The target is an LpdD-like chaperone-like domain-containing protein from Methanosarcinaceae: MKTSKTIGRLTLLLEGKEVGSDLLVTLTGGKAHIGAAALAYPDKETGRITASVLSAPGHKEEKIALDGAKTLSKETKKTVLFAAGIHLDDISAEEIEEINKTCAEMVQNCLKNLD

The starting binder is a 126-residue nanobody, numbered sequentially along its chain: EVQLVESGGGLVQAGGSLRLFCAASGFTVRTYRMAWLRQAPGKRREWVADIYLLGDTDYADSVKDRFTISRDNAKNTVSLQMNSLKPEDTAIYFCARRDPVWGYDDDYDEEDYNYWGQGTQVTVSS

A model of the two together, with the target as the first chain:
């Protein structure tokens, strides 16, 4: 599964594939890389989502990866690994907010197209 | 406009079976996590079953192995098959749609969904 959205000078790319019954999802933009990754899965006894995140220090992708993994895991009941990497030179605070909103929208819309 | 309409309730003897239906309009049931909840007289609403986007299901312990949630994408309906009914299953049963929430905290109360129907009464006699 693959989708993209352009906001200003940035194109965000969301890609997903199955790893057995689990999901691997990437969200990249600008100079693509992996700034953060999160693994989320439902606890079989409680149904609560357990998540862990790894990131480079000071990266905003940590929250994107964590929120993306948790949202997808909660709605699919699958284990999800979500990797995020977004880089723009001289990024403004307004661009950061727009990127976060767009990432949330792209992941939520991805749920509507799952097969 | 989003609407959910439950049907199939009625009076049944203990040990009997009923099948509830939820007809959805204004959206496609395949694209949302759907749930059944119930409310007994004088009690708070409790969760009964979920069906997830990819078809996985989950059940409250009190109904596990007796109830089966399913959906029919062609008819845009969700169903709840209820077997081996007990008097404590007596309640108004509601169908609900769960919308995804970005950054969801597991403390969110699923009984506060904005989209559920008027309910259908199930009464199980001794």
């Amino acid at each position: 599964m693959k989708t993209s959205k352009t906001i200003g000078r940035l194109t965000l790319l969301l890609e997903g594939k199955e790893v057995g019954s689990d999901l691997l999802v990437t969200l990249t933009g600008g100079k693509a890389h992996i700034g953060a990754a999160a693994l989320a899965y439902p606890d079989k006894e409680t149904g609560r989502i357990t998540a862990s995140v790894l990131s480079a220090p000071g990266h905003k992708e940590e929250k994107i990866a964590l929120d993306g993994a948790k949202t997808l895991s909660k709605e699919t009941k699958k284990t999800v690994l979500f990797a995020a990497g977004i880089h723009l030179d001289d990024i403004s605070a307004e661009e950061i907010e727009e990127i976060n909103k767009t990432c949330a929208e792209m992941v939520q819309n991805c749920l509507k197209n799952l097969d | 406009e989003v609407q959910l309409v439950e049907s199939g309730g009625g009076l049944v003897q203990a040990g009997g079976s009923l099948r509830l239906f939820c007809a959805a309009s204004g959206f496609t049931v395949r694209t949302y996590r759907m749930a059944w909840l119930r409310q007994a007289p004088g009690k708070r609403r409790e969760w009964v079953a979920d069906i997830y986007l990819l078809g996985d299901t989950d059940y409250a312990d009190s109904v596990k192995d007796r109830f089966t949630i399913s959906r029919d994408n062609a008819k845009n309906t969700v169903s709840l098959q209820m077997n081996s009914l007990k008097p404590e299953d007596t309640a108004i049963y509601f169908c609900a749609r769960r919308d995804p929430v970005w950054g969801y905290d597991d403390d969110y109360d699923e009984e506060d969904y904005n989209y559920w129907g008027q309910g259908t009464q199930v009464t199980v006699s001794s």

The site centers on a target helix carrying Asp67, Lys70, Thr71, Lys74 and Glu75, followed by a loop with Lys77 and Lys78. A second helix contributes Val107 and Leu111, and a strand contributes Gly47, Arg48 and Ile49. All structures and binding outcomes here are computed rather than measured. Each mutant is built on the best design so far, called the baseline, and compared with it.

## Mutant 1: L53I/D109S

In CDR2, Leu53 touches target Glu75 and Leu111 and forms a backbone hydrogen bond with Glu75. Asp109, in CDR3, has no lasting contact. The predicted affinity conferred by L53I/D109S exceeds that of the baseline, so both swaps are kept.

Ile53 retains the hydrogen bond and the packing against target Leu111, while Ser109 remains free. Binder Arg98 gains packing on target Lys74, but binder Asp106 loses its salt bridge there. These contacts do not clearly explain the gain.

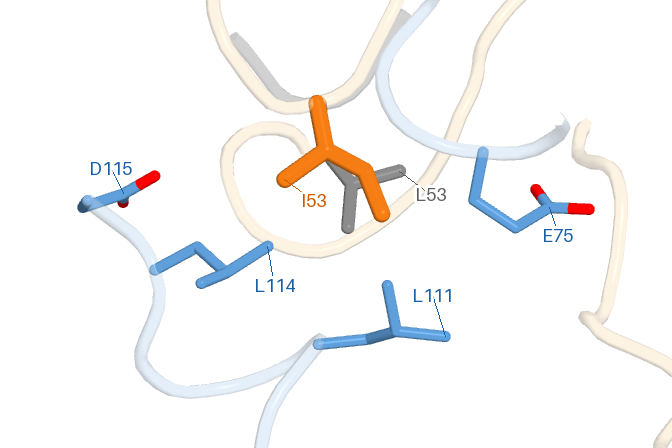
L53I, with the old side chain gray, the new one orange, and target Glu75, Leu111, Leu114 and Asp115 blue. Only one of the repeated predictions is pictured each time, with dashes for its possible hydrogen bonds; the description keeps to bonds found in a majority of the models.

## Mutant 2: Y32G/Y108H

Tyr32 in CDR1 grazes target Lys112, and Tyr108 in CDR3 rests on target Gly47. Were the binder to take on Y32G/Y108H, the expected result would be a large loss of binding.

The complex cannot be modelled reliably, and the baseline stands. Either tyrosine may help shape its loop, but their effects cannot be separated.

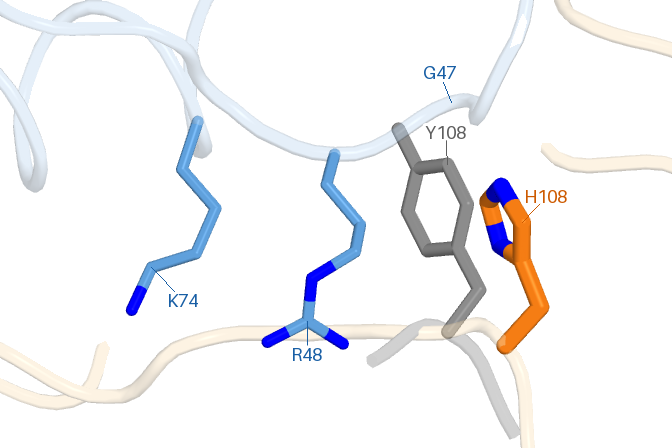
Y108H beside target Gly47, Arg48 and Lys74.

## Mutant 3: D105S

Asp105 in CDR3 forms a salt bridge with target Lys70. Set against the baseline, the D105S mutant is judged about equivalent in predicted binding, and it is not kept.

Ser105 has no stable partner, which suggests that the bridge contributes little in this arrangement.

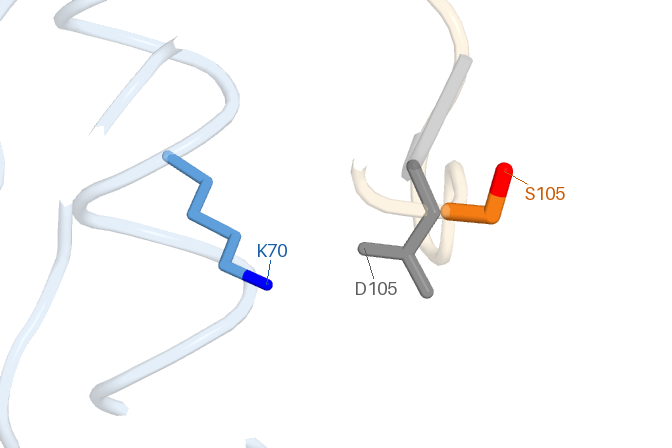
D105S beside target Lys70.

## Mutant 4: Y32W/G103Y

Binder Tyr32 lightly contacts target Lys112, and Gly103 in CDR3 brushes target Asp67 and Thr71. The Y32W/G103Y change is predicted to hurt binding severely and is dropped.

No dependable binding geometry emerges. Both swaps add bulk, so crowding at either position is plausible.

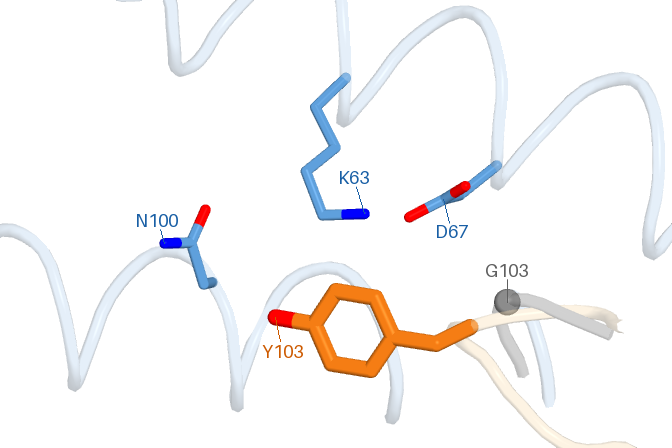
G103Y near target Lys63, Asp67 and Asn100.

## Mutant 5: D107I

Asp107 in CDR3 only skims target Arg48 and Lys74. The D107I mutant's affinity is estimated to be far higher than that of the baseline, and the swap is carried forward.

Ile107 nestles against target Pro42, Gly47, Arg48 and Ile49, with a backbone hydrogen bond to Gly47. Binder Asp105 now pairs its backbone with that of target Ile49, and binder Asp58 forms a salt bridge with target Lys44. The branched, nonpolar side chain probably buries surface that aspartate could not, anchoring CDR3 along the strand.

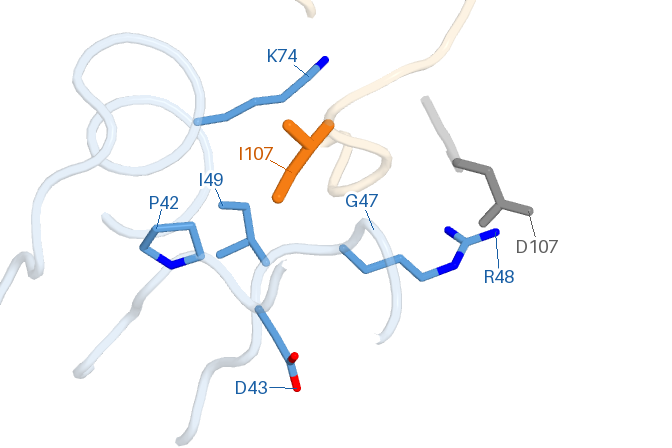
D107I, with the old binder overlaid on the new pose, near target Pro42, Gly47, Arg48 and Ile49.

## Mutant 6: G103T

The backbone of binder Gly103 now hydrogen-bonds to target Thr71. After G103T, the binder is predicted to hold the target far more loosely than the baseline does, so glycine stays.

Thr103 makes only glancing contact with target Lys63 and Asp67, and the salt bridges from binder Asp58 and Asp105 to target Lys44 and Arg48 disappear. The loop likely needs glycine's small size or backbone freedom here.

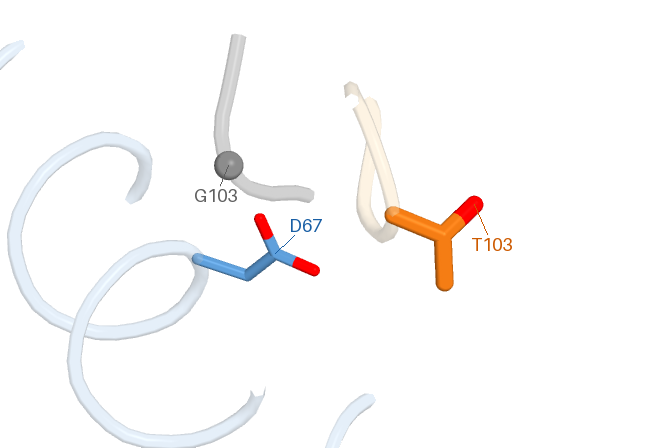
G103T near target Asp67, with the old binder overlaid on the new pose.

## Mutant 7: D105S with Ile107

Binder Asp105 now lies against target Arg48, Ile49 and Lys70, forming a salt bridge with Arg48 and a backbone bond with Ile49. The computed affinity conferred by D105S trails that of the baseline, so aspartate stays.

Ser105 keeps the backbone bond and hydrogen-bonds to target Lys70, but cannot replace the charge pair. The same swap is neutral in mutant 3, so the charge seems to matter once the loop sits beside target Arg48.

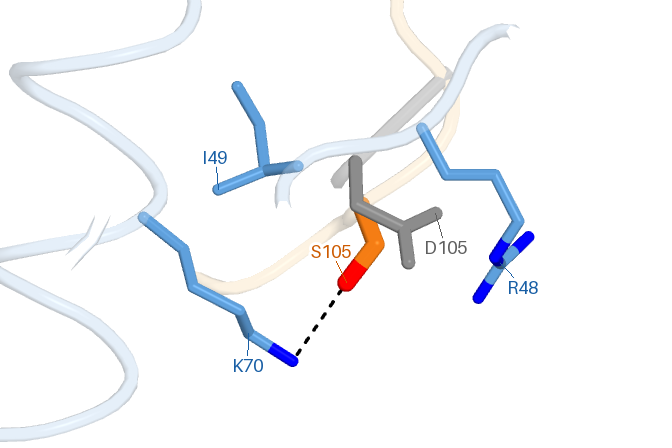
D105S beside target Arg48, Ile49 and Lys70.

## Mutant 8: I107E/D112E

Binder Ile107 covers target Pro42 and Gly47 to Ile49, while Asp112 in CDR3 pairs with target Lys74. Were the binder to take on I107E/D112E, the predicted result would be much weaker binding. Neither swap is kept.

Glu112 preserves the salt bridge, but Glu107 scarcely reaches target Arg48. Lost nonpolar packing is the likelier cause, although neither swap is tested alone.

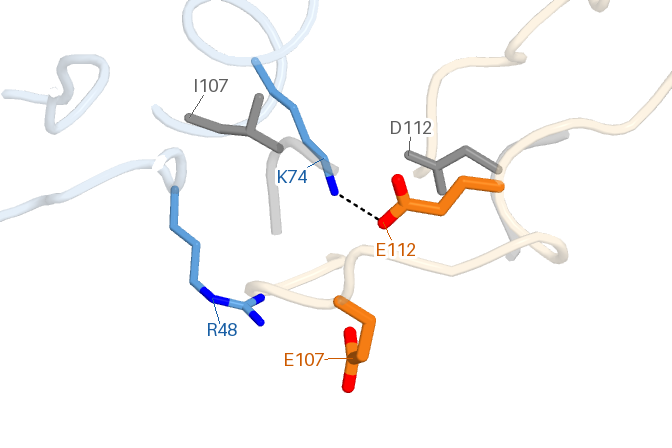
I107E/D112E near target Arg48 and Lys74, with the old binder overlaid on the new pose.

## Mutant 9: D106Q

Asp106 in CDR3 hydrogen-bonds through its backbone to target Lys74. The D106Q change is roughly neutral for modelled binding and is not adopted.

Gln106 leans on target Arg48, while binder Asp105 loses its packing against target Ile49. These small changes may offset each other.

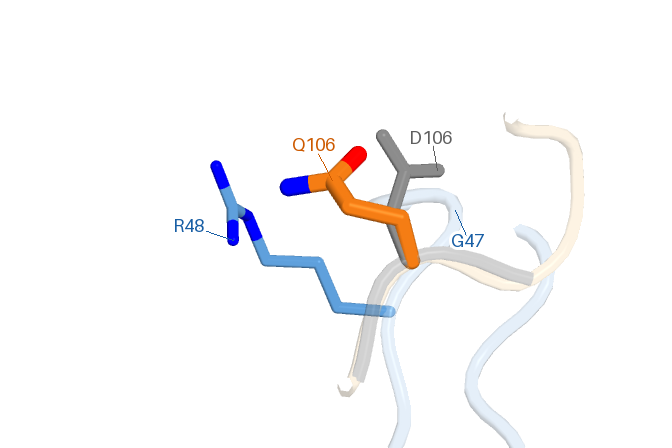
D106Q beside target Gly47 and Arg48.

## Mutant 10: R30D/Y104D

Arg30 in CDR1 forms a salt bridge with target Asp115 and hydrogen-bonds to the backbone of target Leu114. Tyr104 in CDR3 grazes target Lys74. The R30D/Y104D mutant's affinity is estimated to be higher than that of the baseline, and both swaps are carried forward.

Asp104 gains a salt bridge with target Lys74, whereas Asp30 sits near the like charge of target Asp115. The new bridge plausibly outweighs that repulsion, but only the pair is shown to help.

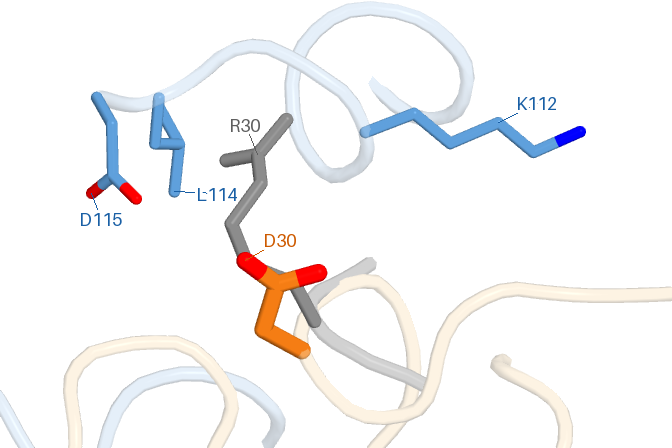
R30D beside target Lys112, Leu114 and Asp115.

## Mutant 11: D56E

Asp56 in CDR2 rests against target Lys77 and forms a salt bridge with target Lys78. After D56E, the binder is expected to hold on about as tightly as the baseline does, and aspartate is retained.

Glu56 makes the same contacts, probably because the flexible lysines accommodate its extra length.

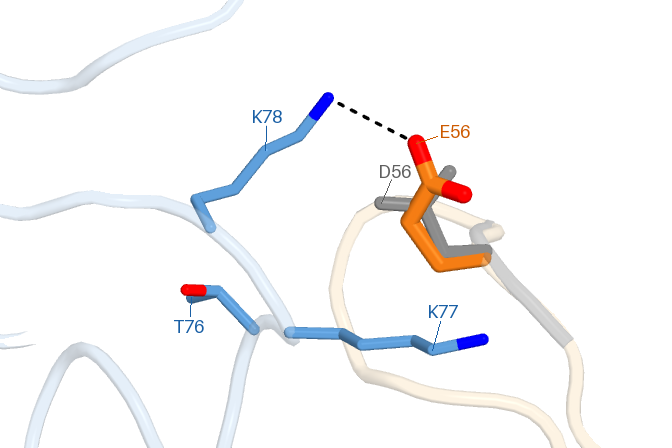
D56E beside target Thr76, Lys77 and Lys78.

## Mutant 12: I107G/D112E

Binder Ile107 lies along the target strand, and binder Asp112 pairs with target Lys74 close to Glu75. The predicted affinity conferred by I107G/D112E falls far below that of the baseline, which stands.

Gly107 makes only a backbone hydrogen bond to target Lys74, and Glu112 has no persistent contact. As in mutant 8, losing isoleucine probably releases the loop, though D112E may contribute in both cases.

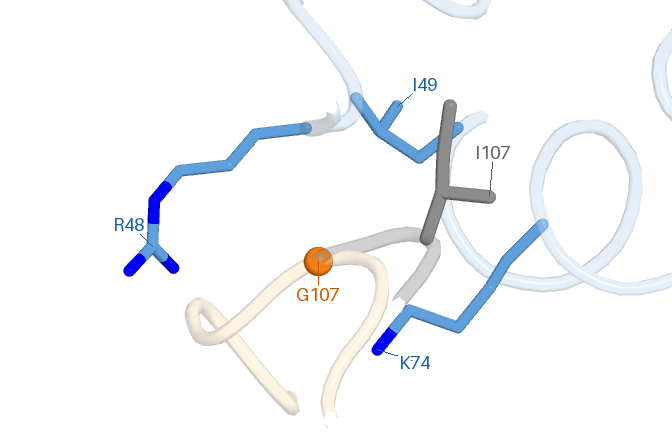
I107G near target Arg48, Ile49 and Lys74, with the old binder overlaid on the new pose.

## Mutant 13: W102Q/G103Q

Trp102 in CDR3 spans both target helices, touching Asp67, Gly68, Thr71, Ala104, Val107 and Gln108. Binder Gly103 bonds to target Thr71. Were the binder to take on W102Q/G103Q, the computed result would be a steep loss of binding, so the pair is dropped.

Gln103 still hydrogen-bonds to target Thr71, but Gln102 merely brushes target Lys74. Losing the broad indole ring is probably costly, yet mutant 6 suggests that replacing the glycine could suffice.

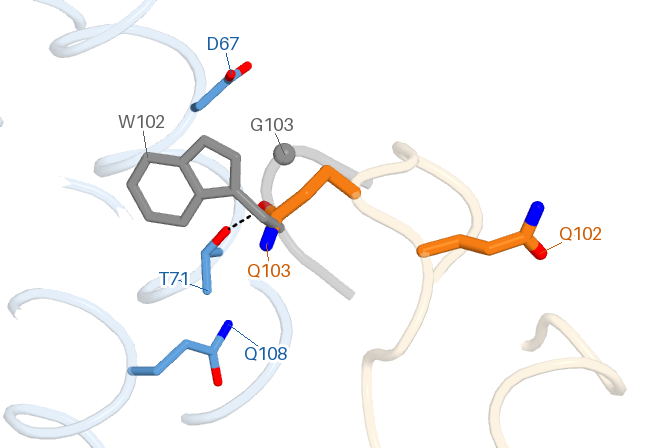
W102Q/G103Q near target Asp67, Thr71 and Gln108, with the old binder overlaid on the new pose.

## Mutant 14: Y52H

Tyr52 in CDR2 lies across target Glu75, Thr76 and Lys77. Compared with the baseline, the Y52H mutant is judged far worse in predicted binding and is set aside.

Its placement on the target is too uncertain to give contacts. The smaller, more polar ring may cover this surface poorly.

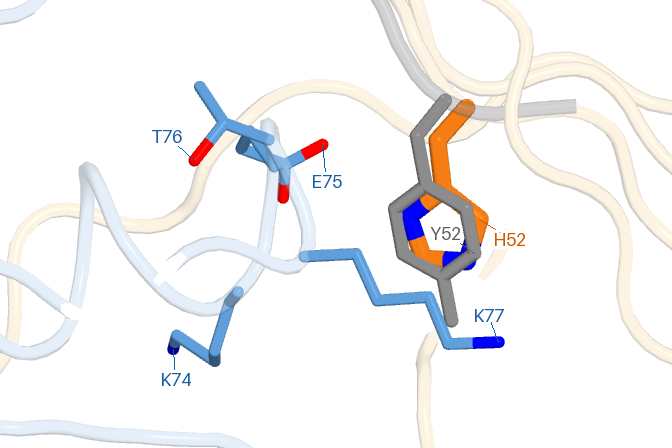
Y52H beside target Lys74, Glu75, Thr76 and Lys77.

## Mutant 15: Y52W

This swap also replaces binder Tyr52, over target Glu75 to Lys77. The Y52W change is predicted to hurt binding, so tyrosine stays.

Trp52 keeps the packing and adds a hydrogen bond to the backbone of target Lys74. However, binder Ile53 loses its backbone bond to target Glu75, and binder Asp56 its bridge to target Lys78. The larger ring appears to displace its neighbors.

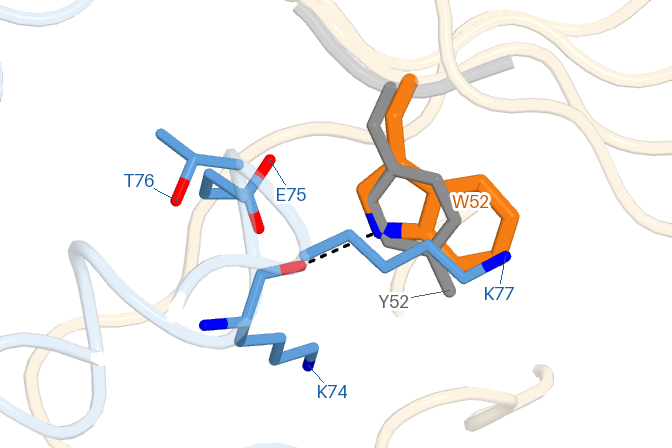
Y52W beside target Lys74, Glu75, Thr76 and Lys77.

## What the predictions favor

The best design carries R30D/L53I/Y104D/D107I/D109S and is predicted to bind far better than the start: EVQLVESGGGLVQAGGSLRLFCAASGFTVDTYRMAWLRQAPGKRREWVADIYILGDTDYADSVKDRFTISRDNAKNTVSLQMNSLKPEDTAIYFCARRDPVWGDDDIYSEEDYNYWGQGTQVTVSS

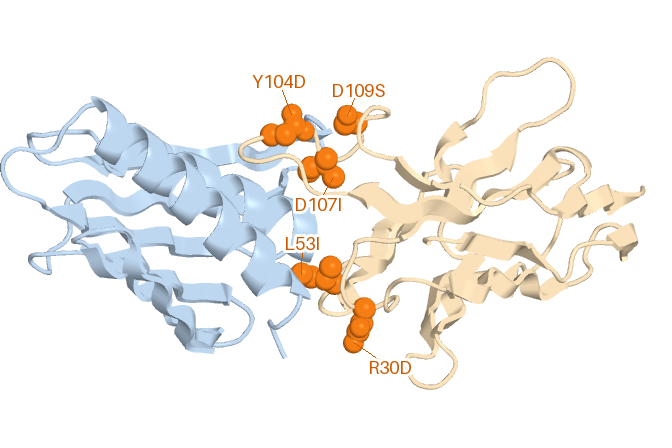
The final complex, with the target pale blue, the binder pale orange, and side chains that differ from the start as orange spheres.

The predictions favor a binder with nonpolar anchors: Ile107 against the target strand, Tyr52 across target Glu75 to Lys77, and probably Trp102 between the helices. Glycine is preferred at binder position 103, and the backbones of binder residues 53, 105 and 107 pair with the target's own.

Around these anchors, acidic side chains suit the target's basic surface, with binder Asp105 facing Arg48, binder Asp104 and Asp112 facing Lys74, and either acid at binder position 56 facing Lys78. Binder position 106 tolerates glutamine. The predictions argue against bulk at binder position 103, histidine or tryptophan at 52, an acid or glycine at 107, and serine at 105 once Ile107 is present. Replacing binder Tyr32 or Tyr108 also looks risky, though that evidence comes only from paired swaps.